User: One glutamate stands out on this target, an antibiotic biosynthesis monooxygenase family protein from Pseudomonadota: the one just before a Pro-Phe pair, at the end of a helix. Two binder residues already meet it in the starting nanobody model. I'd like to learn which binder changes suit the surface around it. Both chains are numbered sequentially.

Target sequence: MREGAGITELAFLRVRDSHGPAFEAAFAGAAGLVKRAEGHLGHRLVRALDHADLYLLEVHWRDLAAHVEVFEASEAHAVLMETLEPFLVDEPHVIHVPAHPGMDLPRQQPRRGAA

Starting nanobody: QVQLQESGGGLVQAGGSLRLSCAASGTDISLGGTGWYRQAPGKERELVAGIVRLGITIYADSVKGRFTISRDNAKNTVYLQMNSLKPEDTAVYYCAVRDPNYKDYFRGADYWGQGTQVTVSS

Structure prediction before any mutation:
């Protein structure tokens, strides 16, 4: 998969108390649905170090439309959400950021990775 | 016209077992999530056990290790095996399913059975 300018989806997931290991296994079983999505560039699921029931799902997309227009309308997304929903306290909090925040590079180096 | 018919409830002594069944018609339970919920008097309805389309299961902490959800796709039926029953398990138990065609998540199940009473005496 080619890396270029893109966006990063940050999904904050509040998992039901004591259900972390089961949630991780459920995501692992369904992760192919995200991995094979058109415009997917990579992802990771991590548990917060200091909040026992909080997870961050980080997904790198070619562009915002690949996530919010194409993937969210897909059958793969429906199956993913149906799989994860029982483990979640409420709807994930989702934001999107540029994949390359290189506009803040030190002044002695050329700027890189604009959106 | 989705219909869910629960059966298998009743009165049982603490430590006993019951098996609930939910026969579905008008929807294919293999295509979406199904689950068992319960509601005791004066309490909110709570998820007891669920099984998602991919076959992954979830259990409330209070029933883990004692209850087992399963489904038979050929019979379009979901089951709840309840072992080592306690008085705290006394409630009306409902079968519920998500409509696989709805994309509006976090609103709970779309179709509900009428419920079956489980009463566990000490």
């Amino acid at each position: 998969m080619r890396e270029g300018a893109g966006i990063t989806e940050l999904a904050f997931l509040r998992v039901r108390d004591s259900h972390g290991p089961a949630f991780e296994a459920a995501f692992a079983g369904a992760a192919g649905l995200v991995k094979r999505a058109e415009g997917h560039l990579g992802h990771r699921l991590v548990r917060a170090l200091d909040h026992a029931d909080l997870y961050l799902l980080e997904v790198h997309w070619r562009d915002l439309a690949a996530h919010v227009e194409v993937f969210e309308a897909s059958e793969a997304h429906a199956v993913l959400m149906e799989t994860l929903e029982p483990f979640l306290v409420d709807e994930p909090h989702v934001i999107h950021v540029p994949a390359h925040p290189g506009m803040d590079l030190p002044r002695q180096q050329p700027r890189r990775g604009a959106a | 016209q989705v219909q869910l018919q629960e059966s298998g409830g009743g009165l049982v002594q603490a430590g006993g077992s019951l098996r609930l069944s939910c026969a579905a018609s008008g929807t294919d339970i293999s295509l979406g999530g199904t689950g068992w919920y319960r509601q005791a008097p004066g309490k909110e309805r709570e998820l007891v056990a669920g099984i998602v389309r991919l076959g992954i299961t979830i259990y409330a902490d209070s029933v883990k290790g004692r209850f087992t959800i399963s489904r038979d796709n050929a019979k379009n039926t979901v089951y709840l095996q309840m072992n080592s029953l306690k008085p705290e398990d006394t409630a009306v138990y409902y079968c519920a399913v998500r409509d696989p065609n709805y994309k509006d998540y976090f609103r709970g199940a779309d179709y509900w059975g009428q419920g079956t009473q489980v009463t566990v005496s000490s």

Model: That residue is the target's Glu85. In the starting model, binder Arg98 forms a salt bridge with it, and the backbone of binder Phe106 hydrogen-bonds to it. Around it lie the target's Glu82, Pro86 and Phe87, with Ala26, Ala30 and Val79 further out. No laboratory affinity measurements support what follows; structures and binding outcomes alike are computed.

User: Then the start is our parent sequence. The first candidate is Gly33Arg/Lys103Ile/Gly108Asn, one mutation in CDR1 and two in CDR3. What happens?

Model: It is predicted to diminish binding strongly, so the parent sequence stays. Gly33's backbone had hydrogen-bonded to target Glu82, while Lys103 and Gly108 were only marginal neighbours of the target. The model finds no dependable placement for the new side chains. An arginine near Glu82 and Glu85 sounds sensible on charge, so the contacts don't say which mutation does the harm.

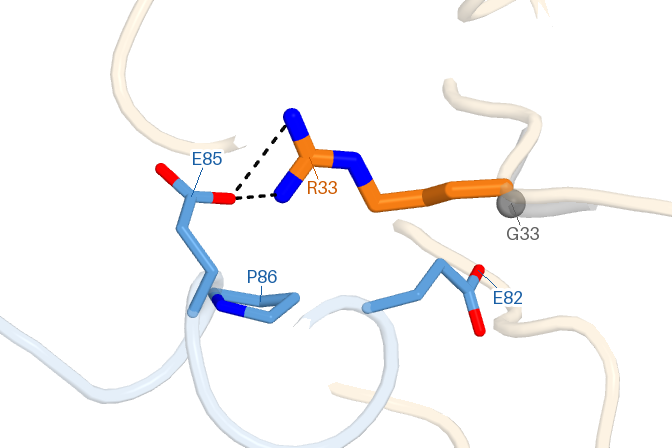
Close-up of Gly33Arg, with the old side chain in gray, the new one in orange and target residues Glu82, Glu85 and Pro86 in blue. Only one of the repeated predictions is pictured each time, with dashes for its possible hydrogen bonds; the text follows the consensus of the predictions, so the two can differ.

User: What about Ile58Lys in CDR2, with Arg98Ser and Gly108Ala in CDR3?

Model: That candidate is strongly disfavored by the calculation, and the parent sequence is kept. Ile58 had packed against target His19, Pro86 and Phe87, and Arg98 had its salt bridge with Glu85. Neither replacement has a reliable modelled position. A likely reason is that lysine brings charge to a greasy patch while serine gives up a charge that Glu85 could pair with, but the two effects can't be separated here.

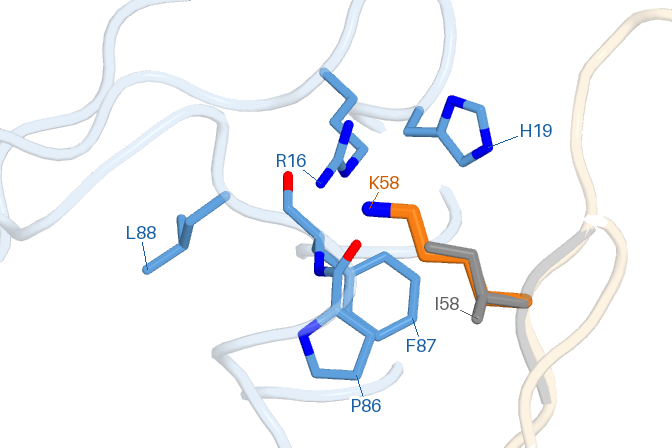
Close-up of Ile58Lys laid onto the earlier design's pose, with target residues His19, Pro86 and Phe87.

User: Next, Gly32Tyr in CDR1 with Arg53Tyr and Ile56Thr in CDR2. Can tyrosine stand in for arginine at 53?

Model: Not in this combination, which is predicted to be highly deleterious; the parent sequence is unchanged. Arg53 had formed a salt bridge with target Glu75, packed on Val79 and hydrogen-bonded through its backbone to Glu82. Ile56 had packed on Ala26 and Phe87. The variant's own contacts can't be read with confidence. Tyrosine has no positive charge to offer Glu75, which may contribute.

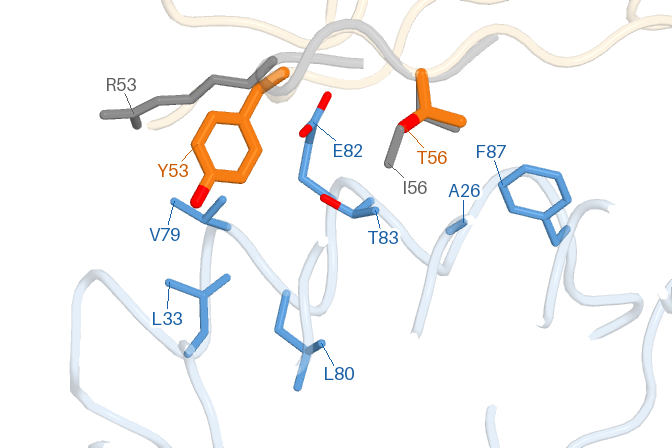
Close-up of Arg53Tyr and Ile56Thr laid onto the earlier design's pose, with target residues Ala26, Val79, Glu82 and Phe87.

User: Now Gly32Ser/Val52Asn/Pro100Ala, spread over the three CDRs?

Model: This one is predicted to diminish binding, and the parent sequence stands. Val52 had packed on target Glu82, Thr83 and Pro86; Asn52 instead hydrogen-bonds to Thr83. Nearby, Arg53 loses its packing on Val79 and its backbone hydrogen bond to Glu82. Ile56 does gain contact with Thr83, and Tyr105 with Ala78. One polar bond probably doesn't repay the lost packing. Residues 32 and 100 have no steady contact with the target in the new model.

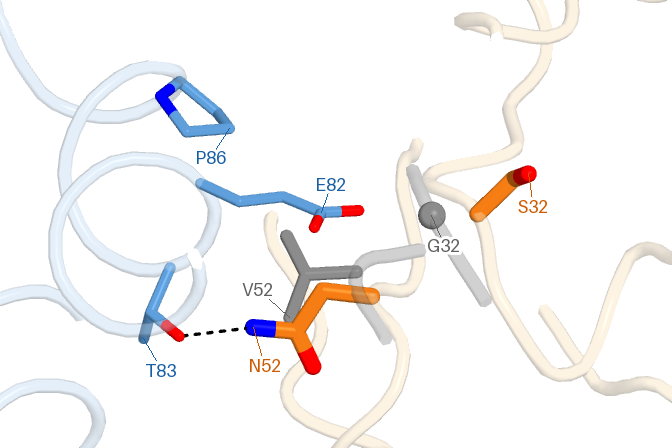
Close-up of Val52Asn and Gly32Ser, with target residues Glu82, Thr83 and Pro86.

User: The next candidate is Val52Leu and Tyr59Asn in CDR2 plus Phe106Leu in CDR3. Is leucine greasy enough to replace that phenylalanine?

Model: The calculation heavily disfavors the trio, so the parent sequence remains. Phe106 had the widest reach of any binder residue, packing on target Met81, Glu85, Leu88, Asp90, Glu91 and Pro92. Tyr59 had offered a backbone hydrogen bond to His19. None of the three replacements settles into a trustworthy position. Leucine lacks the aromatic ring, a plausible cost at 106, though the other two mutations may share the blame.

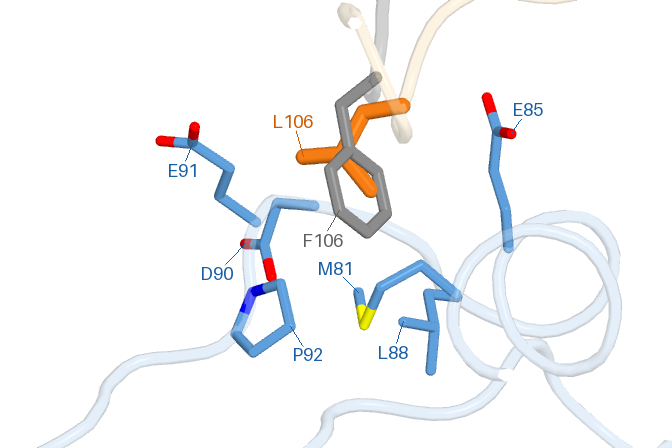
Close-up of Phe106Leu, with target residues Met81, Glu85, Leu88, Asp90, Glu91 and Pro92.

User: And Tyr59His in CDR2 with Arg98Asn in CDR3?

Model: Binding is predicted to fall sharply, and the parent sequence is retained. Arg98 had held the salt bridge to target Glu85, which neutral asparagine cannot form. Tyr59 had used its backbone, not its side chain, to reach His19. With no dependable new pose, the lost charge at 98 is the clearest suspect, not an isolated cause.

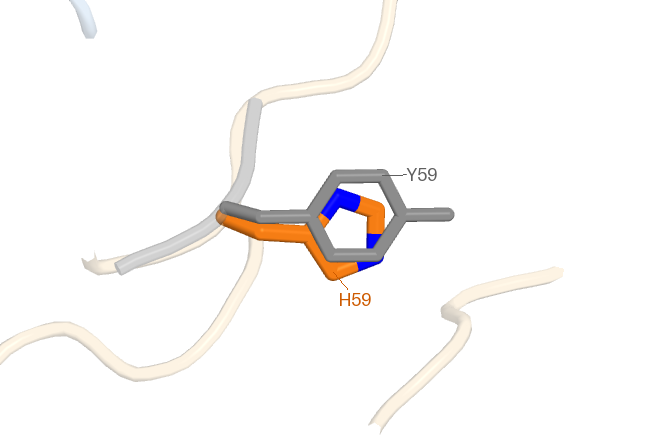
Close-up of Tyr59His, with no target residue near enough to be drawn.

User: Let's consider Gly33Arg again, this time with Leu54Asn in CDR2 and Phe106Ile in CDR3.

Model: This combination is predicted to boost binding, and all three mutations carry forward into a new parent sequence. Arg33 forms a salt bridge with target Glu85, hydrogen-bonds to the backbone of Glu82 and packs on Glu82 and Pro86. Its charge suits this acidic stretch, a probable advantage. Asn54 keeps contact with Val79 but not Ala30, while Ile106 retains only Glu91 from Phe106's wide set. The whole pose also shifts: Arg53 now bridges Glu82 as well as Glu75, Leu47 reaches Phe87, and Ile56 trades Ala26 for Ala30. The contacts to His19 from Ile58 and Tyr59 disappear. The benefit belongs to the set, since the first candidate also had Arg33 and fared badly.

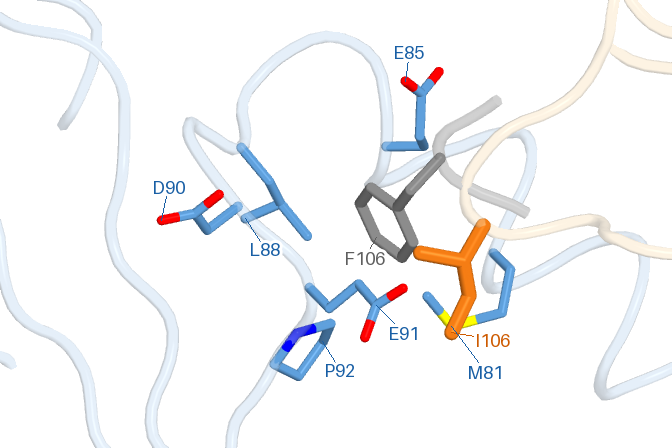
Close-up of Phe106Ile, with target residues Met81, Glu85, Leu88, Asp90, Glu91 and Pro92.

User: From that parent, what does Arg33Lys in CDR1 with Ile56Gln in CDR2 do? Lysine keeps the charge.

Model: The pair is predicted to be severely deleterious, leaving the parent sequence as it was. Arg33 had been bonded to target Glu82 and Glu85, and Ile56 had packed on Ala30. The model gives no secure placement for either new residue. Lysine preserves the charge, so glutamine's polarity beside Ala30 may be part of the problem, but this candidate can't tell us how much each mutation matters.

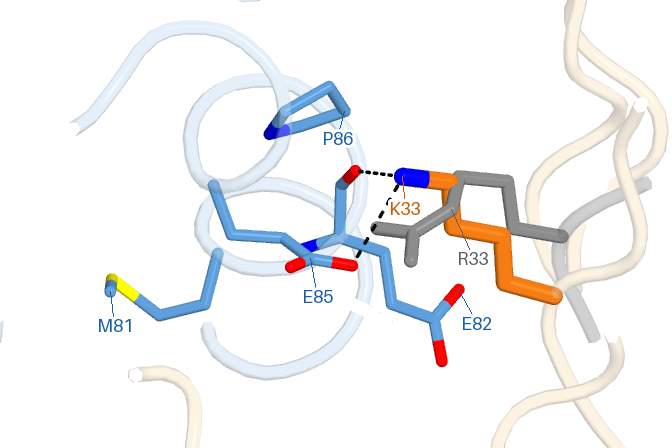
Close-up of Arg33Lys, with target residues Met81, Glu82, Glu85 and Pro86.

User: Then Asn54Asp in CDR2 and Tyr105Arg in CDR3. Might another arginine help among all these glutamates?

Model: The calculation disfavors it, and the parent sequence holds. Tyr105 had packed on target His77, Ala78 and Met81; Arg105 makes only marginal contact with Glu85 and Glu91. Asp54 still packs on Val79, and Ile106 picks up Glu85 and Leu88. The likeliest loss is tyrosine's packing, which the added charge doesn't replace with a firm salt bridge.

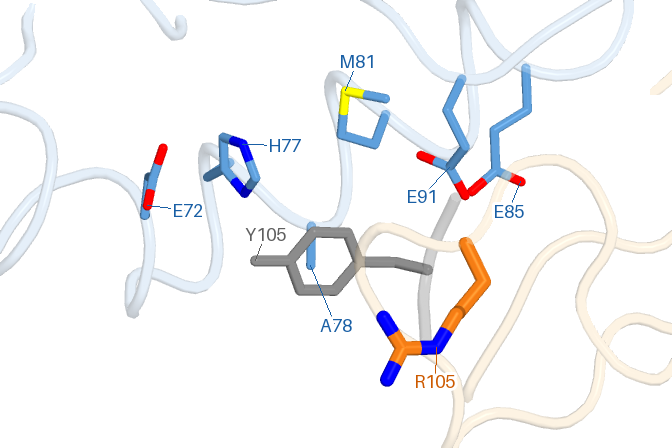
Close-up of Tyr105Arg, with target residues His77, Ala78, Met81, Glu85 and Glu91.

User: What if CDR2 changes at two places, Arg53Lys/Ile56Arg?

Model: A large loss of binding is predicted, so neither mutation is carried forward. In the parent sequence, Arg53 bridges target Glu75 and Glu82, packs on Val79 and Glu82, and adds a backbone hydrogen bond to Glu82. Ile56 sits against Ala30. No confident contacts emerge for the variant. Lysine at 53 keeps the charge, whereas arginine at 56 puts a new one beside a small nonpolar residue, which may be the poorer match.

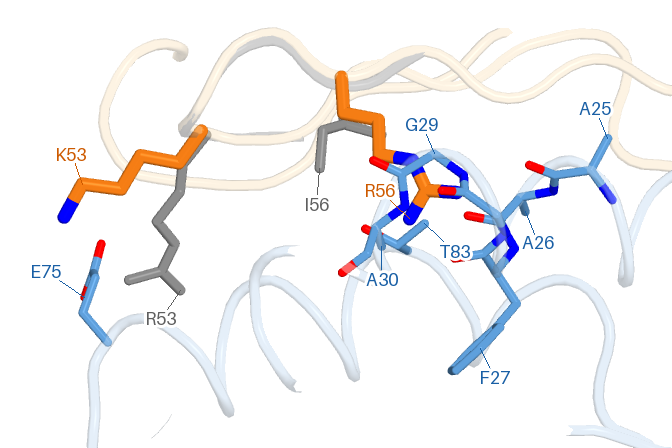
Close-up of Arg53Lys and Ile56Arg laid onto the earlier design's pose, with target residues Ala26, Ala30, Glu75 and Thr83.

User: Next comes Arg33Gly/Val52Ile/Asn54Leu, which returns 33 and 54 to their starting residues.

Model: It is predicted to weaken binding greatly; the parent sequence keeps Arg33, Val52 and Asn54. Arg33's bonds to target Glu82 and Glu85 are the most obvious thing at stake, because glycine has no side chain to make them. Val52 had packed on Glu82 and Thr83, and Asn54 on Val79. The new arrangement is too uncertain to show what isoleucine or leucine does.

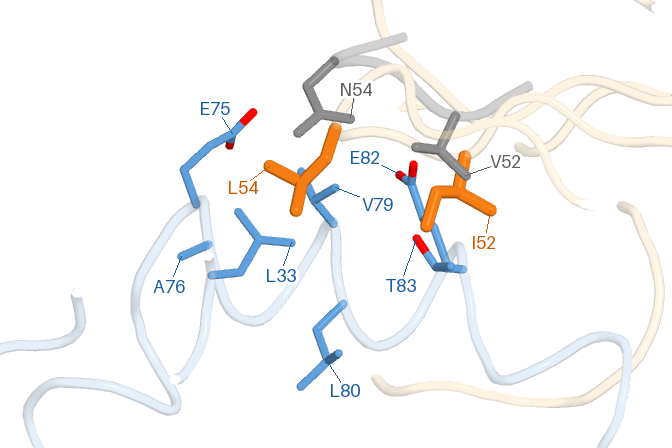
Close-up of Asn54Leu and Val52Ile laid onto the earlier design's pose, with target residues Glu75, Val79, Glu82 and Thr83.

User: Gly32Asn in CDR1 and Arg107Lys in CDR3 look gentler. Are they?

Model: Not according to the predictions: they are strongly disfavored, and the parent sequence stays put. Gly32 had been only a marginal neighbour of target Glu82, and Arg107 of Glu91. Both slight contacts vanish, but that is too little to explain so large a drop. The cause remains open.

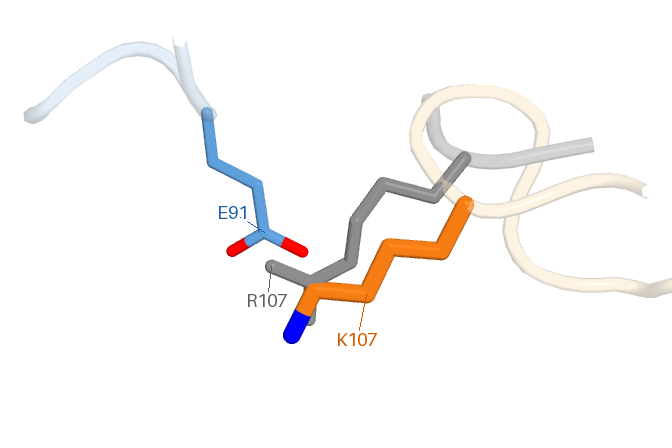
Close-up of Arg107Lys, with target residue Glu91.

User: Now Ile56Leu in CDR2 together with Ile106Phe in CDR3, which puts the original phenylalanine back?

Model: The two are predicted to be beneficial together, and both enter the new parent sequence beside Arg33 and Asn54. Phe106 again packs on target Met81, Glu85, Leu88, Asp90, Glu91 and Pro92, where Ile106 had packed only on Glu91. Leu56 keeps the contact with Ala30. The broad aromatic side chain probably helps, although Leu56 arrived with it and could contribute. One blemish is binder Asp104, now near the like-charged Glu91.

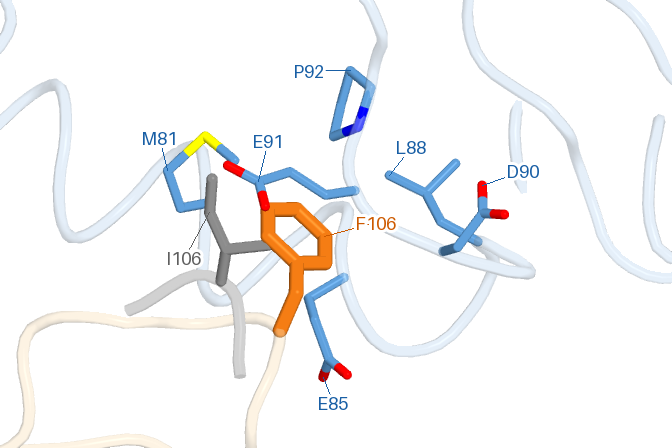
Close-up of Ile106Phe, with target residues Met81, Glu85, Leu88, Asp90, Glu91 and Pro92.

User: With Glu91 so close, how does Phe106Arg do, combined with Ile58His in CDR2?

Model: It is predicted to be strongly deleterious, and the parent sequence is kept. Arg106 does form a salt bridge with target Glu91, but contact with Met81, Glu85, Leu88, Asp90 and Pro92 is lost. His58 keeps Phe87 and gives up Ala26 and Pro86. Arg98 gains a salt bridge with Glu85, and Asp104 no longer crowds Glu91, yet neither rescues the design. Lost nonpolar packing at both positions is a reasonable explanation.

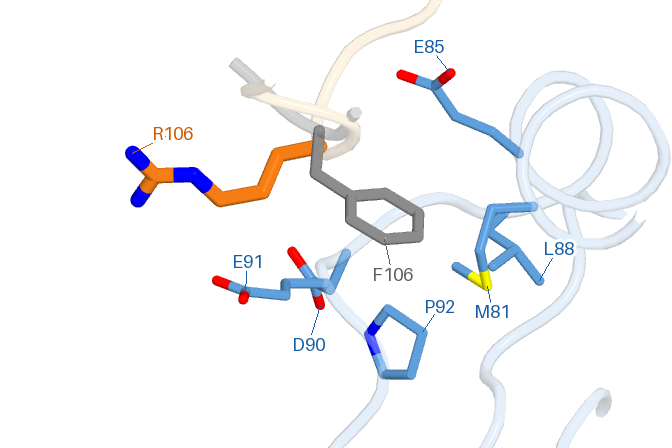
Close-up of Phe106Arg, with target residues Met81, Glu85, Leu88, Asp90, Glu91 and Pro92.

User: What about Gly32Ser/Arg33Gly in CDR1 with Val52Asn in CDR2?

Model: Binding is predicted to drop by a large margin, with no change to the parent sequence. Arg33 had its salt bridge to target Glu85 and its hydrogen bond to the backbone of Glu82; Val52 had packed on Glu82. Glycine removes the charged side chain, a likely cost, but the model yields no firm pose from which to divide the loss among the three mutations.

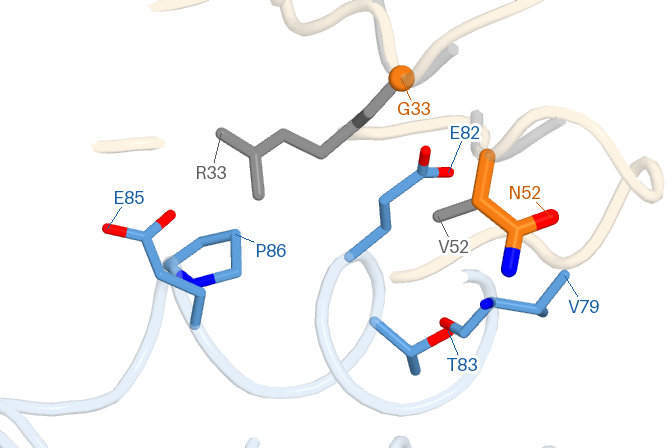
Close-up of Arg33Gly and Val52Asn laid onto the earlier design's pose, with target residues Glu82, Thr83, Glu85 and Pro86.

User: And Gly32Glu in CDR1 with Tyr59Asn in CDR2?

Model: The calculation disfavors this pair by a wide margin; the parent sequence survives intact. Glu32 ends up close to target Glu82, and like charges repel, which probably hurts. Tyr59 had only light contact with Ala22 and Phe87, and Asn59 retains just a touch of Ala22. That smaller change may add to the loss.

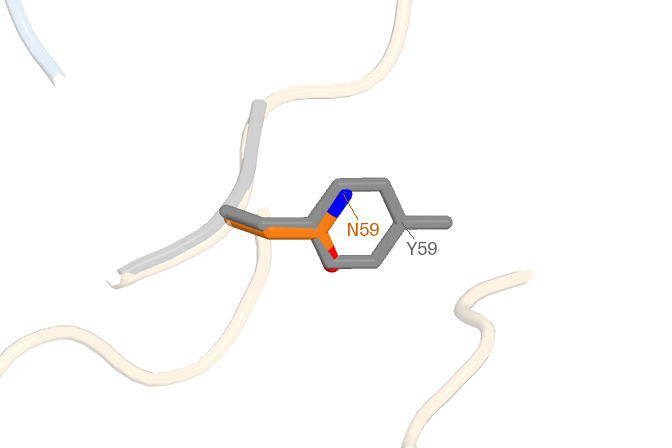
Close-up of Tyr59Asn, with no target residue near enough to be drawn.

User: Then Arg33Gly/Val52Asn/Asn54Asp, without touching Gly32?

Model: Predicted binding again falls steeply, so the parent sequence is unaltered. The interactions at risk are Arg33 with target Glu82 and Glu85, Val52 with Glu82, and Asn54 with Val79. The variant has no well-defined pose. Losing a positive charge and adding a negative one is a doubtful trade beside an acidic surface, though the share of each mutation is unknown.

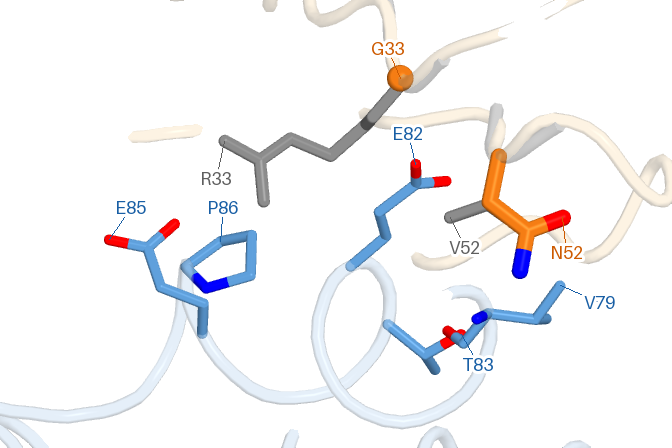
Close-up of Arg33Gly and Val52Asn laid onto the earlier design's pose, with target residues Val79, Glu82, Glu85 and Pro86.

User: How about three CDR2 mutations, Val52Ala/Arg53His/Ile58Val?

Model: Together they are predicted to be deleterious, and the parent sequence is not replaced. His53 still packs on target Glu75, Val79 and Glu82 and hydrogen-bonds to Glu82, but Arg53's salt bridges are gone. Val58 keeps Ala26 and Phe87 while losing Pro86; Ala52 still packs on Glu82. Leu56 gains Val79, and Arg33 loses its hydrogen bond to the backbone of Glu82. Weaker charge pairing and smaller nonpolar side chains plausibly add up.

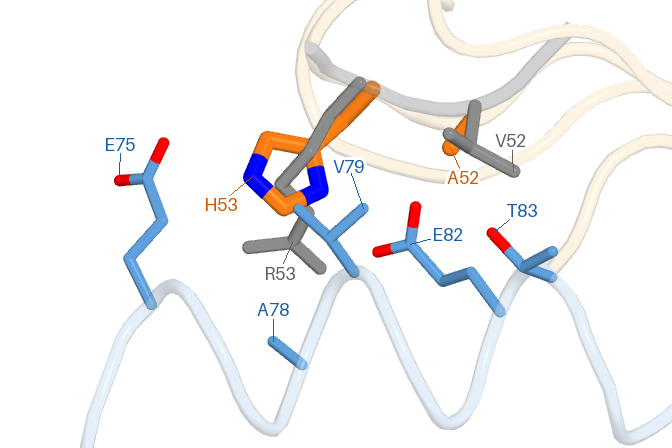
Close-up of Arg53His and Val52Ala, with target residues Glu75, Val79, Glu82 and Thr83.

User: Which design stands at the end, and how does it differ from the start?

Model: The best is the parent sequence with Gly33Arg, Leu54Asn and Ile56Leu; position 106 is phenylalanine, as it was at the start. The calculation strongly favors it over the starting nanobody, and its modelled interface is confident.

Final nanobody: QVQLQESGGGLVQAGGSLRLSCAASGTDISLGRTGWYRQAPGKERELVAGIVRNGLTIYADSVKGRFTISRDNAKNTVYLQMNSLKPEDTAVYYCAVRDPNYKDYFRGADYWGQGTQVTVSS

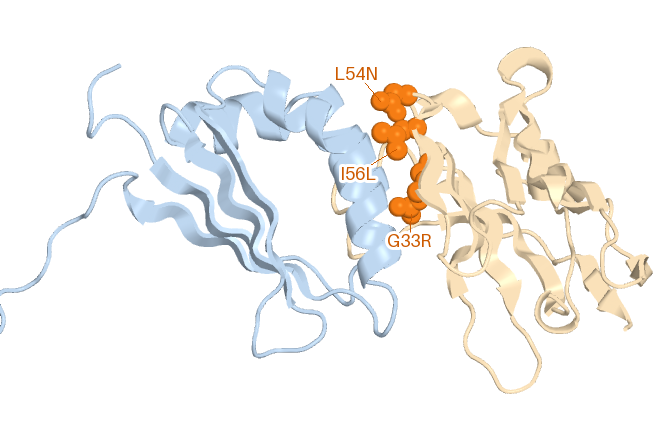
The whole final complex, with the target in pale blue, the binder in pale orange and the side chains that differ from the start as orange spheres.

User: So what does this target want from a binder?

Model: The predictions favor positive charge facing the acidic helix and nonpolar side chains on either side of it. Arg33 meets target Glu82 and Glu85, while Arg53 meets Glu75 and Glu82. Every replacement tried at 53 is disfavored, even lysine, and so is every candidate that removes Arg33 from a parent containing it. Yet Arg33 also appears in one poor combination, so its surroundings matter.

Phe106 belongs against the patch from Met81 to Pro92. Isoleucine there is tolerated within one improved set, but leucine and arginine appear only in disfavored ones. Tyr105 adds packing on Ala78 and Met81. In CDR2, position 58 favors isoleucine against Ala26, Pro86 and Phe87, and position 56 favors isoleucine or leucine near Ala30, with polar or charged substitutes faring badly. Val52 is best left alone, as is Gly32, where the contacts explain little. Asn54 is part of the best design, but its own contribution is unproven.

What to avoid is negative charge near Glu82, polar residues in the nonpolar patches, and arginine where an aromatic ring is already packing well. Most of these mutations were tested in groups, so these are computed preferences, not separately proven rules.